# Nanobody variants against a Brevundimonas DUF3617 domain-containing protein

The target, a DUF3617 domain-containing protein from Brevundimonas: MRTIMIGLAMAVLATQAAAQNQTAGFFAFRGEGERGWEATCTLQRVGGRTLQREMTGPRDAQQVIAARSIIGGRCEFRASTTGPLTLEFDDTRFQCPFTSPPGTCGTVIAAGQSGAFDVRIRN

The starting nanobody (VHH): QLQLVESGGGLVQAGGSLRLSCTASGSGPPNGWFRQGPGKEREFVASISLLGGSTYYVDSVKGRFTISRDNAKNTLYLQMNSLKSEDTAVYYCAANGNFHGEDGVHWGKGTRVTVSS

Predicted starting complex, target first:
């Protein structure tokens, strides 16, 4: 009976968890740099909706793109021509697109440089 | 060119403390510490996120070591308390590679810490 109850509870929770675990996570992407940097993410939400979010910063102000229930997407970014852009990505549910020490996920973009990455859920 | 210079190592008695510093010249703030003990592979010790300030530690140092960063000085610190003989190692500072760069995680030359019993 306990195994069956756990199984039934697991079945209900697994249905809800499968919907969440299959493709979705909390997305957070942060930037800080010299005035004039920008980043744009086009995100796919569970259910097929697409969100477009932008951040650009005044000097030394940290900005964030955050969204729930994200299954994938793509981000593009550009550092200011006057200085570097520091980026940080929450890789709890998504593959880290950068090379970083363990427990961190971030990179530095040289002045005037641009880049992009795909948003991919972790297995 | 990014160069990372560690300092603050030395000989200390078990139970003692040391503070390591790592200063970067060039772009890319340092954000990680690794160590290599005698006859061992290099292992992760601690890291701090570039922007969020979150910290991560290997279990063997939790509660004894504290990583911190002074962005104004482009300097990373490792406060090591309650040192044990098992902490004897060369400690290396690490930094993220540039997004377009050929380099992965960058390493310093290391600073030696010897903990005597």
């Amino acid at each position: 009976m306990r195994t069956i109850m756990i199984g039934l509870a697991m079945a209900v929770l697994a249905t809800q968890a499968a919907a969440q675990n299959q493709t979705a996570g909390f997305f957070a992407f942060r930037g800080e740099g010299e005035r004039g940097w920008e980043a744009t993410c086009t995100l796919q939400r569970v259910g097929g909706r697409t969100l477009q979010r932008e951040m650009t910063g005044p000097r030394d102000a940290q900005q964030v793109i955050a969204a729930r229930s994200i299954i994938g997407g793509r981000c593009e970014f550009r550092a200011s021509t006057t200085g570097p852009l520091t980026l940080e990505f929450d890789d709890t549910r998504f593959q880290c697109p950068f090379t970083s020490p363990p427990g961190t996920c971030g990179t530095v973009i040289a002045a005037g440089q641009s880049g992009a990455f795909d948003v991919r859920i972790r297995n | 060119q990014l160069q990372l210079v560690e300092s603050g190592g030395g000989l200390v008695q078990a139970g003692g403390s040391l503070r390591l510093s790592c200063t970067a010249s060039g772009s890319g703030p340092p954000n990680g510490w690794f160590r290599q003990g005698p006859g061992k592979e290099r292992e992760f010790v601690a890291s701090i996120s570039l922007l969020g300030g979150s910290t991560y530690y290997v279990d063997s140092v939790k509660g004894r070591f504290t990583i911190s960063r002074d962005n104004a000085k482009n300097t990373l610190y490792l406060q090591m308390n309650s040192l044990k003989s098992e902490d004897t190692a060369v400690y290396y500072c690490a930094a993220n590679g540039n997004f377009h760069g050929e380099d992965g995680v960058h390493w310093g030359k290391g600073t030696r810490v010897t903990v005597s019993s």

The site lay across several target strands and the loop running from F98 to T104. At one side, binder L50 and L51 rested on the strands around target T86 and E88. At the other, binder F99 sat in a hydrophobic patch lined by target F77, F98 and I109, while the nanobody's framework leaned on target P101 and P102.

Residues are numbered sequentially along each chain, without an antibody numbering scheme. All structures and binding outcomes here were computed, and none has been measured.

## 1. Y56Q and F99I

Where Y56Q and F99I were made, predicted affinity fell far below that of the start, which remained the working design. Q56 still touched target G103 but lost the hydrogen bond to its backbone. I99 kept much of the hydrophobic patch without reaching target G115 and A116, and binder G52 and N96 lost hydrogen bonds to target E88 and T99, respectively. Either mutation could have been responsible.

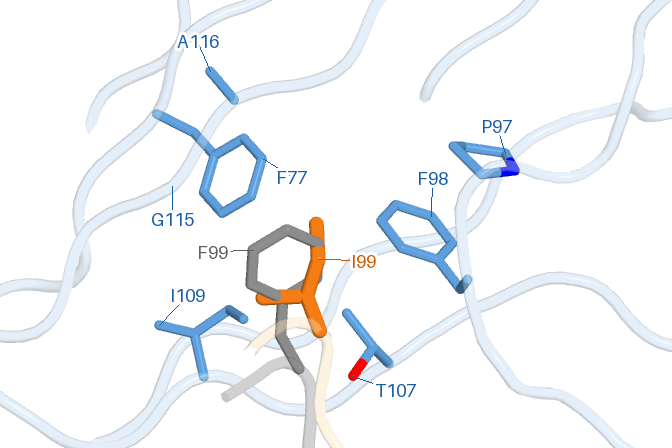
F99I, with the old side chain gray and the new one orange, among target residues in blue, including F77, F98 and I109. Only one of the repeated predictions is pictured each time, with dashes for its possible hydrogen bonds; the text follows the consensus of the predictions, so the two can differ.

## 2. I48W and F99D

When introduced together, I48W and F99D severely impaired predicted binding. I48 had only grazed target T104, whereas F99 had occupied the hydrophobic patch. The variant could not be placed reliably, so a buried aspartate or an oversized tryptophan is only a possible explanation.

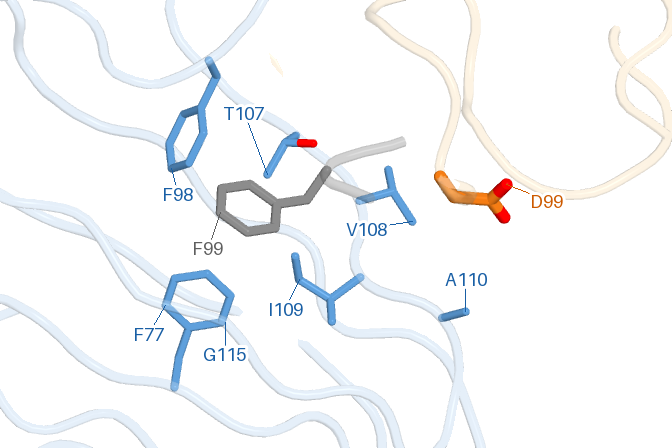
F99D laid onto the earlier pose, beside target F77, F98 and I109.

## 3. L51N and G104S

For the L51N and G104S design, binding was expected to be far weaker than the working design's. L51 had packed against target R30, G31, E32, T86 and E88, while binder G104 scarcely met target T99. No dependable pose emerged. Losing the leucine's packing seems the likelier cause, although the mutations were not separated.

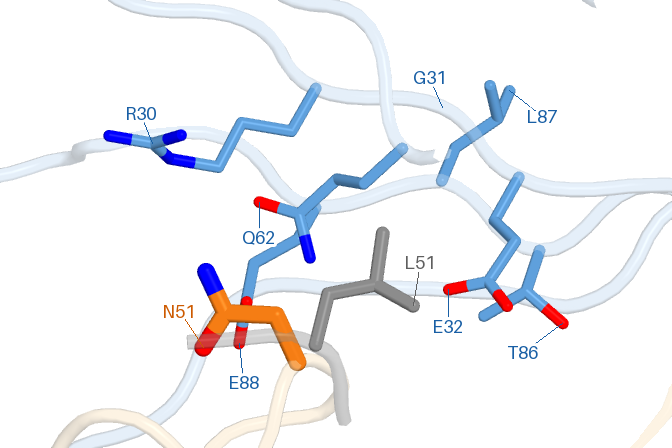
L51N overlaid on the earlier pose, near target R30, E32, T86 and E88.

## 4. L50R and L51Q

With L50R and L51Q in place, computed affinity dropped steeply. L50 had lain against target T86, G106 and T107, and both leucines had hydrogen-bonded through their backbones to target E88. The new contacts were uncertain, but long polar side chains may be poor substitutes for this nonpolar pair.

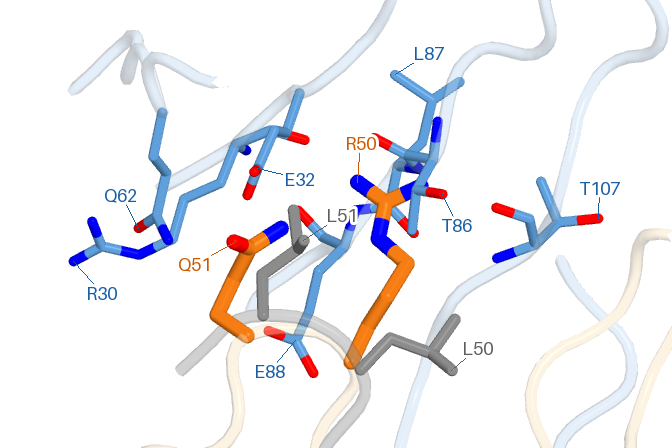
L50R and L51Q laid onto the earlier pose, with target R30, T86, E88 and T107.

## 5. N96I and F99V

Introducing N96I and F99V improved predicted binding, and both were carried forward. N96 had hydrogen-bonded to target T99, S100 and G106; I96 instead packed along target T99, S100 and P101. V99 made no consistent contact, and binder N98 now formed a backbone hydrogen bond to target T107, as binder G97 and F99 had before.

Elsewhere, binder S47 gained contact with target P101, while binder F34 left target P102 and L50 lost its bond to target E88. The binder's loop appears to have rearranged, perhaps because nonpolar packing suits position 96, but neither mutation can take the credit alone.

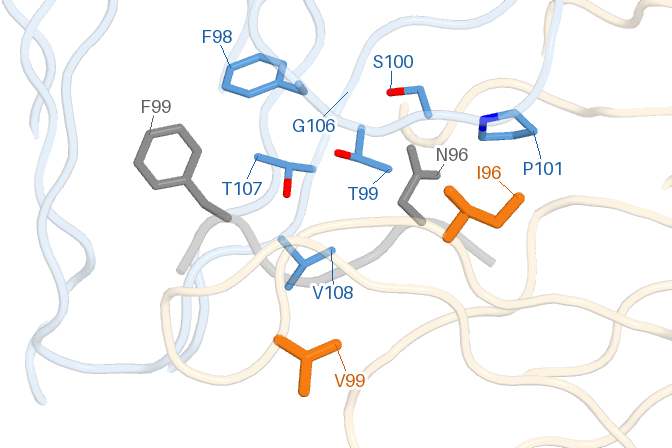
N96I and F99V beside target T99, S100, P101 and T107.

## 6. S49R

The S49R design was expected to bind more weakly than the new working design. Arginine touched target T104 just as serine had, and binder L50 even regained its hydrogen bond to target E88. The contacts do not explain the loss.

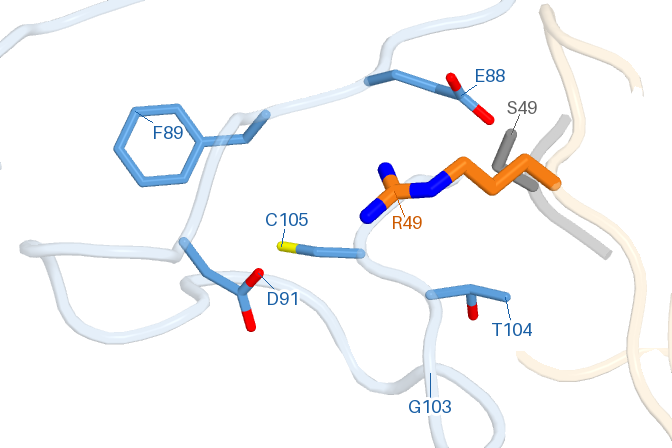
S49R near target E88, D91 and T104.

## 7. S47L and G52Y

Where S47L and G52Y were made, modelled affinity fell sharply. S47 had touched target P101 and hydrogen-bonded to the backbone of P102, a bond that a leucine side chain cannot make. G52 had bonded through its backbone to target E88, where a tyrosine might crowd the turn. With no trustworthy pose, both explanations remain conjecture.

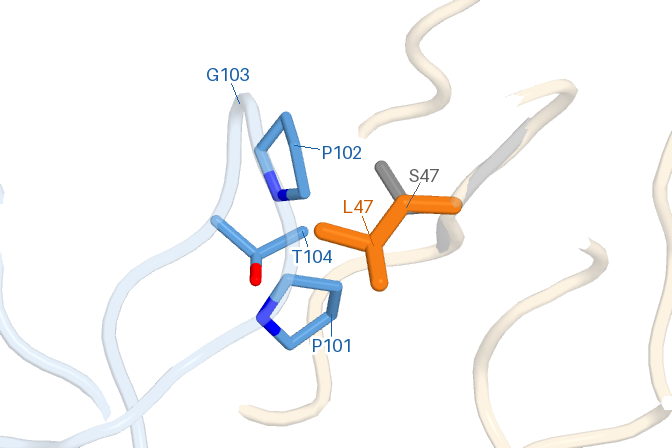
S47L superimposed on the earlier pose, against target P101 to T104.

## 8. L51Y and G52R

When put into the working design, L51Y and G52R greatly impaired predicted binding. Both original residues had offered backbone hydrogen bonds to target E88, with L51 also packing across the neighbouring strands. The variant's placement was unresolved. Arginine could in principle pair with glutamate, but the added bulk may have disturbed this close approach.

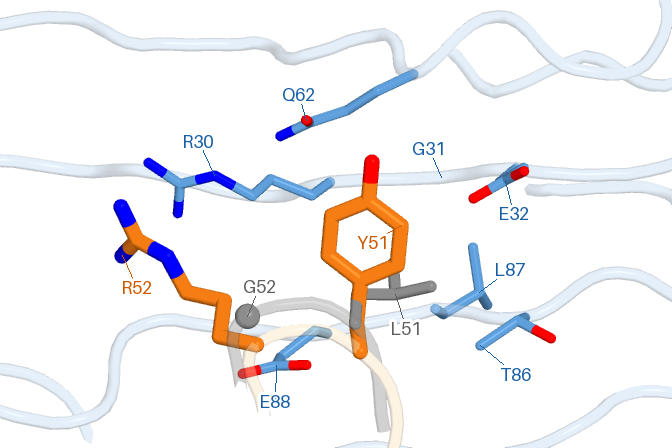
L51Y and G52R with target R30, E32, Q62 and E88.

## 9. L50I

For L50I alone, binding was predicted to be far weaker than the working design's. Isoleucine retained contact with target T86 and T107 and gained a backbone hydrogen bond to E88, but no longer touched target G106. Since the two side chains are isomers, shape probably mattered: branching next to the backbone may fit this surface poorly.

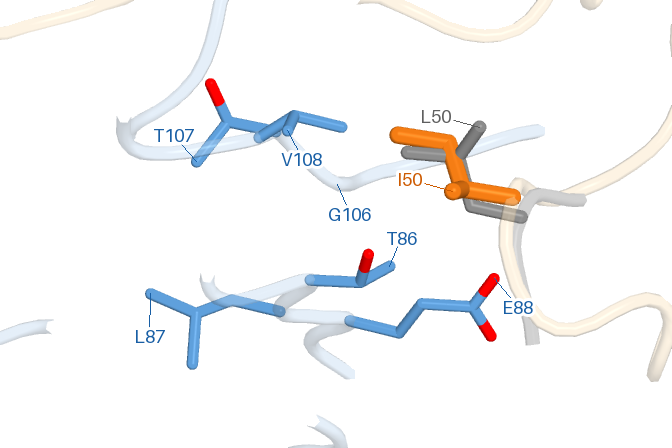
L50I against target T86, E88, G106 and T107.

## 10. L51T and G52D

With L51T and G52D, computed affinity declined steeply. No reliable pose showed what became of L51's packing or the pair's backbone bonds to target E88. Threonine offers less nonpolar surface than leucine, and aspartate would bring a negative charge near that glutamate, so both could have contributed.

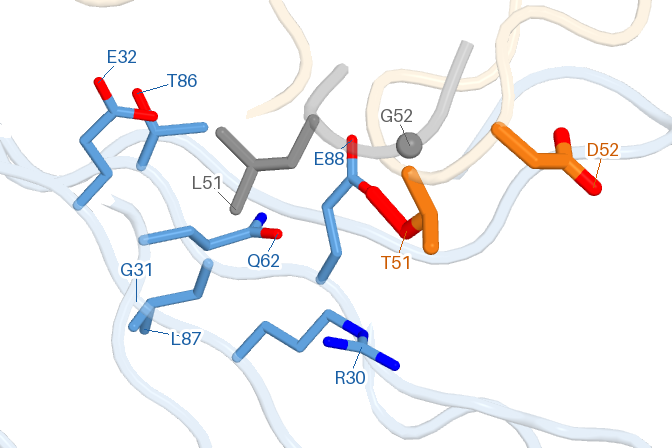
L51T and G52D near target R30, Q62, T86 and E88.

## 11. G97R and N98Y

Introduced together, G97R and N98Y improved predicted binding and joined the working design. G97 had hardly reached target T99 and T107, whereas R97 lay against target V108. Y98 packed against target F77, I109 and G115, exchanging the asparagine's backbone bond to T107 for main-chain pairing with target V108 and A110.

An aromatic ring thus occupied the patch once held by binder F99. Binder L50 and H100 also gained backbone bonds to target E88 and Q113, respectively. Covering the patch while pairing along a strand plausibly explains the gain, although each mutation's share is unknown.

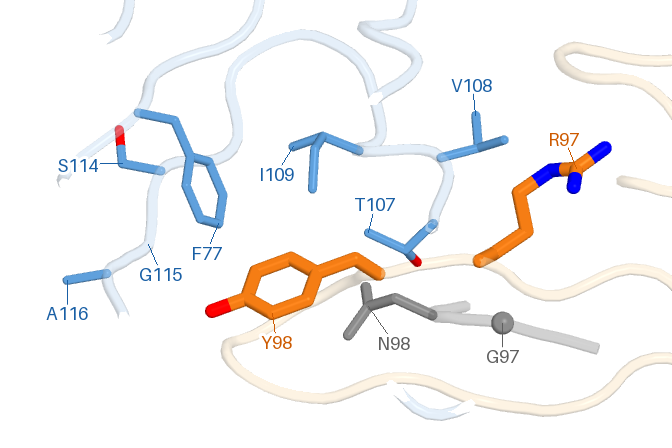
G97R and N98Y with target F77, V108, I109 and G115.

## 12. S47Q and L50M

The S47Q and L50M design was expected to bind far more weakly than the working design, and its position on the target was uncertain. Glutamine may be too long to reproduce serine's hydrogen bond to target P102. Methionine, although hydrophobic, may not match leucine's fit against target T86, G106 and T107.

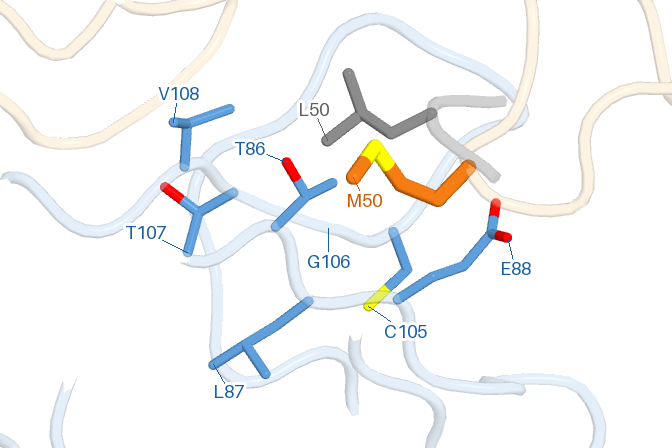
L50M laid onto the earlier pose, beside target T86, G106 and T107.

## 13. Y98M and G101T

Where Y98M and G101T were made, predicted affinity fell. M98 reached target F77, F98, T107 and I109 but lost the contact with G115 and the main-chain bond to A110. Binder G101 had brushed target Q113; T101 found no stable partner, and neighbouring H100 lost its bond to Q113. Either removing the ring or stiffening the loop could have loosened this edge of the interface.

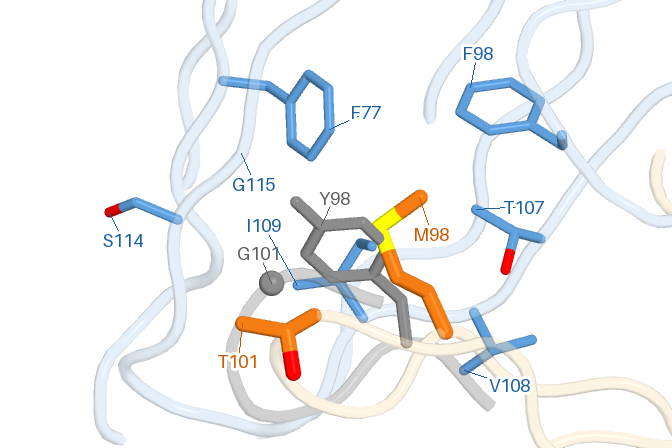
Y98M and G101T with target F77, F98, I109 and G115.

## 14. G52S

On its own, G52S improved predicted binding and was carried forward. Serine kept the backbone hydrogen bond to target E88 and also engaged it through its hydroxyl. Binder Y98 gained contact with target T107, while binder S27 lost touch with target P84. The likeliest reason for the gain is that a small donor suits the nearby carboxylate without crowding it.

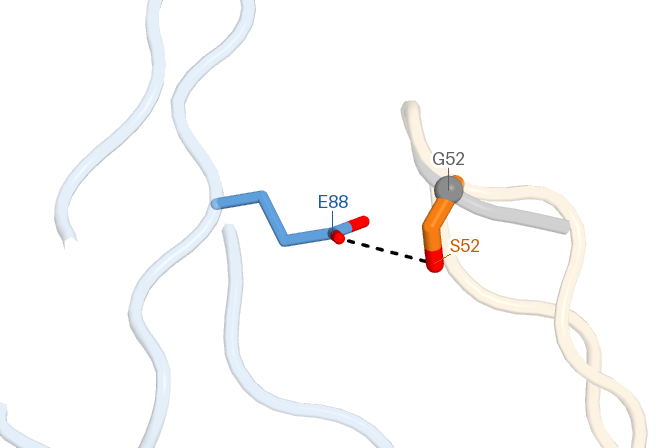
G52S beside target E88.

## 15. Y98F

For the Y98F design, expected binding was on par with the working design's. The phenylalanine lost contact with target T107 but kept the packing against F77, I109 and G115 and the main-chain bonds to V108 and A110. The tyrosine hydroxyl therefore seemed dispensable, though the working design retained Y98.

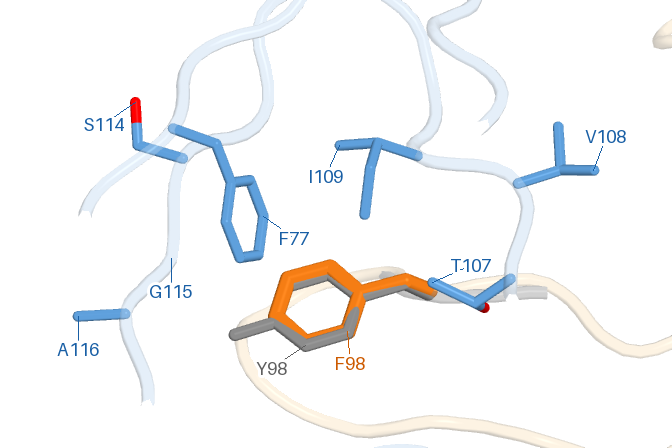
Y98F among target F77, V108, I109 and G115.

## 16. L51D and I96E

With L51D and I96E, modelled affinity plunged. L51 had packed against a surface that includes target E32 and E88, and I96 against target T99 and P101. The variant gave no credible pose. Aspartate might be repelled by those glutamates, and either new carboxylate would be costly to bury.

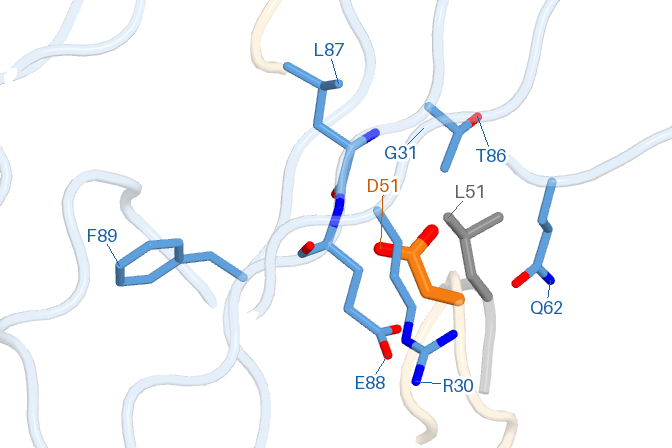
L51D overlaid on the earlier pose, near target R30, Q62, T86 and E88.

## 17. L51S and Y98F

When combined, L51S and Y98F severely impaired predicted binding, leaving the new contacts undefined. Because Y98F alone had made little difference, L51S was the probable cause. Serine is presumably too small and polar to replace leucine's packing across target R30 to E32, Q62, T86 and E88.

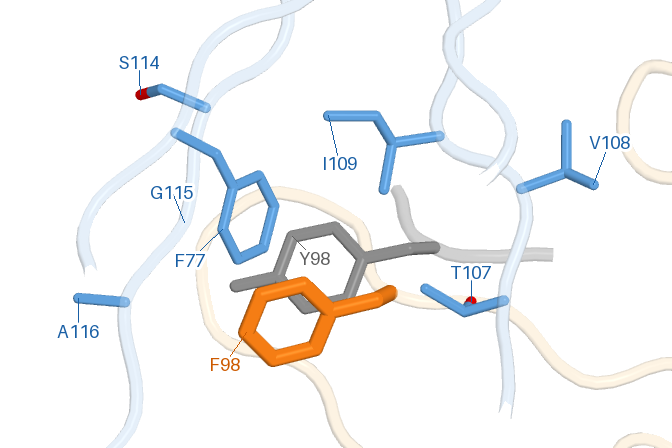
Y98F with target F77, T107, I109 and G115.

## 18. Y98F and D103E

For Y98F with D103E, binding was expected to match that of the working design, which stayed unchanged. The ring remained against target F77, I109 and G115, although its contact with T107 and main-chain bond to A110 were lost. Binder D103 had hydrogen-bonded to target T107 and the backbone of T99; E103 bonded to the T99 side chain instead and still packed against target F98 and T99. The longer acid appeared to be tolerated.

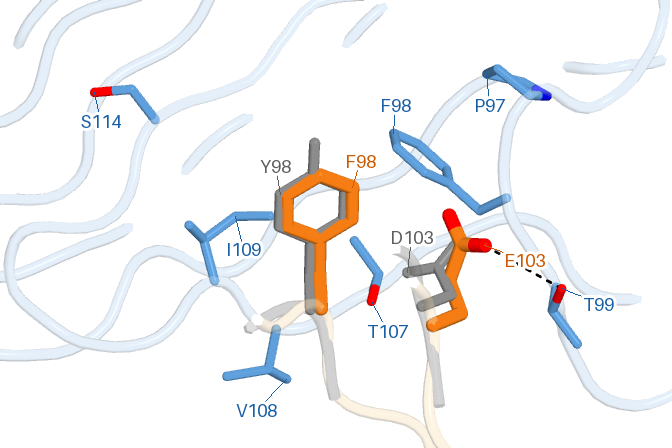
Y98F and D103E with target F77, F98, T99, T107 and I109.

## The final design

The best design overall carried G52S, N96I, G97R, N98Y and F99V. It was predicted to bind far better than the start, with a confidently modelled interface.

Its sequence: QLQLVESGGGLVQAGGSLRLSCTASGSGPPNGWFRQGPGKEREFVASISLLSGSTYYVDSVKGRFTISRDNAKNTLYLQMNSLKSEDTAVYYCAAIRYVHGEDGVHWGKGTRVTVSS

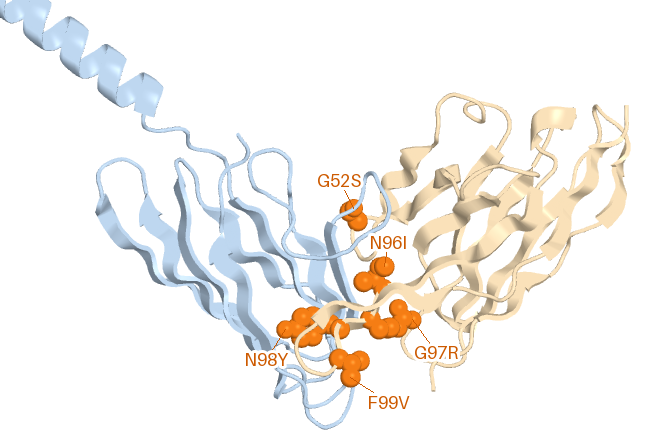
The whole final complex, with the target pale blue, the binder pale orange and the side chains that differ from the start as orange spheres.

## What this target wants from a binder

Around target T86 and E88, the predictions favor leucines at binder positions 50 and 51, followed by a small hydrogen-bond donor, serine, at 52. At the target's F77 and I109 patch, they favor an aromatic residue at binder position 98, either tyrosine or phenylalanine, with its backbone paired to target V108.

Binder I96 against the target's T99 to P101 loop and R97 against target V108 belong to the favored arrangement, as does valine at 99, although none was tested alone. Binder S47 and Y56 supply hydrogen bonds to the target backbone at P102 and G103, and binder position 103 appears to accept either acidic residue.

The predictions argue most directly against isoleucine at binder position 50, arginine at 49 and serine at 51. Every design that replaced L51, enlarged S47 or put a bulky or charged residue at 52 was also predicted to bind far more weakly, though each of those carried a second mutation.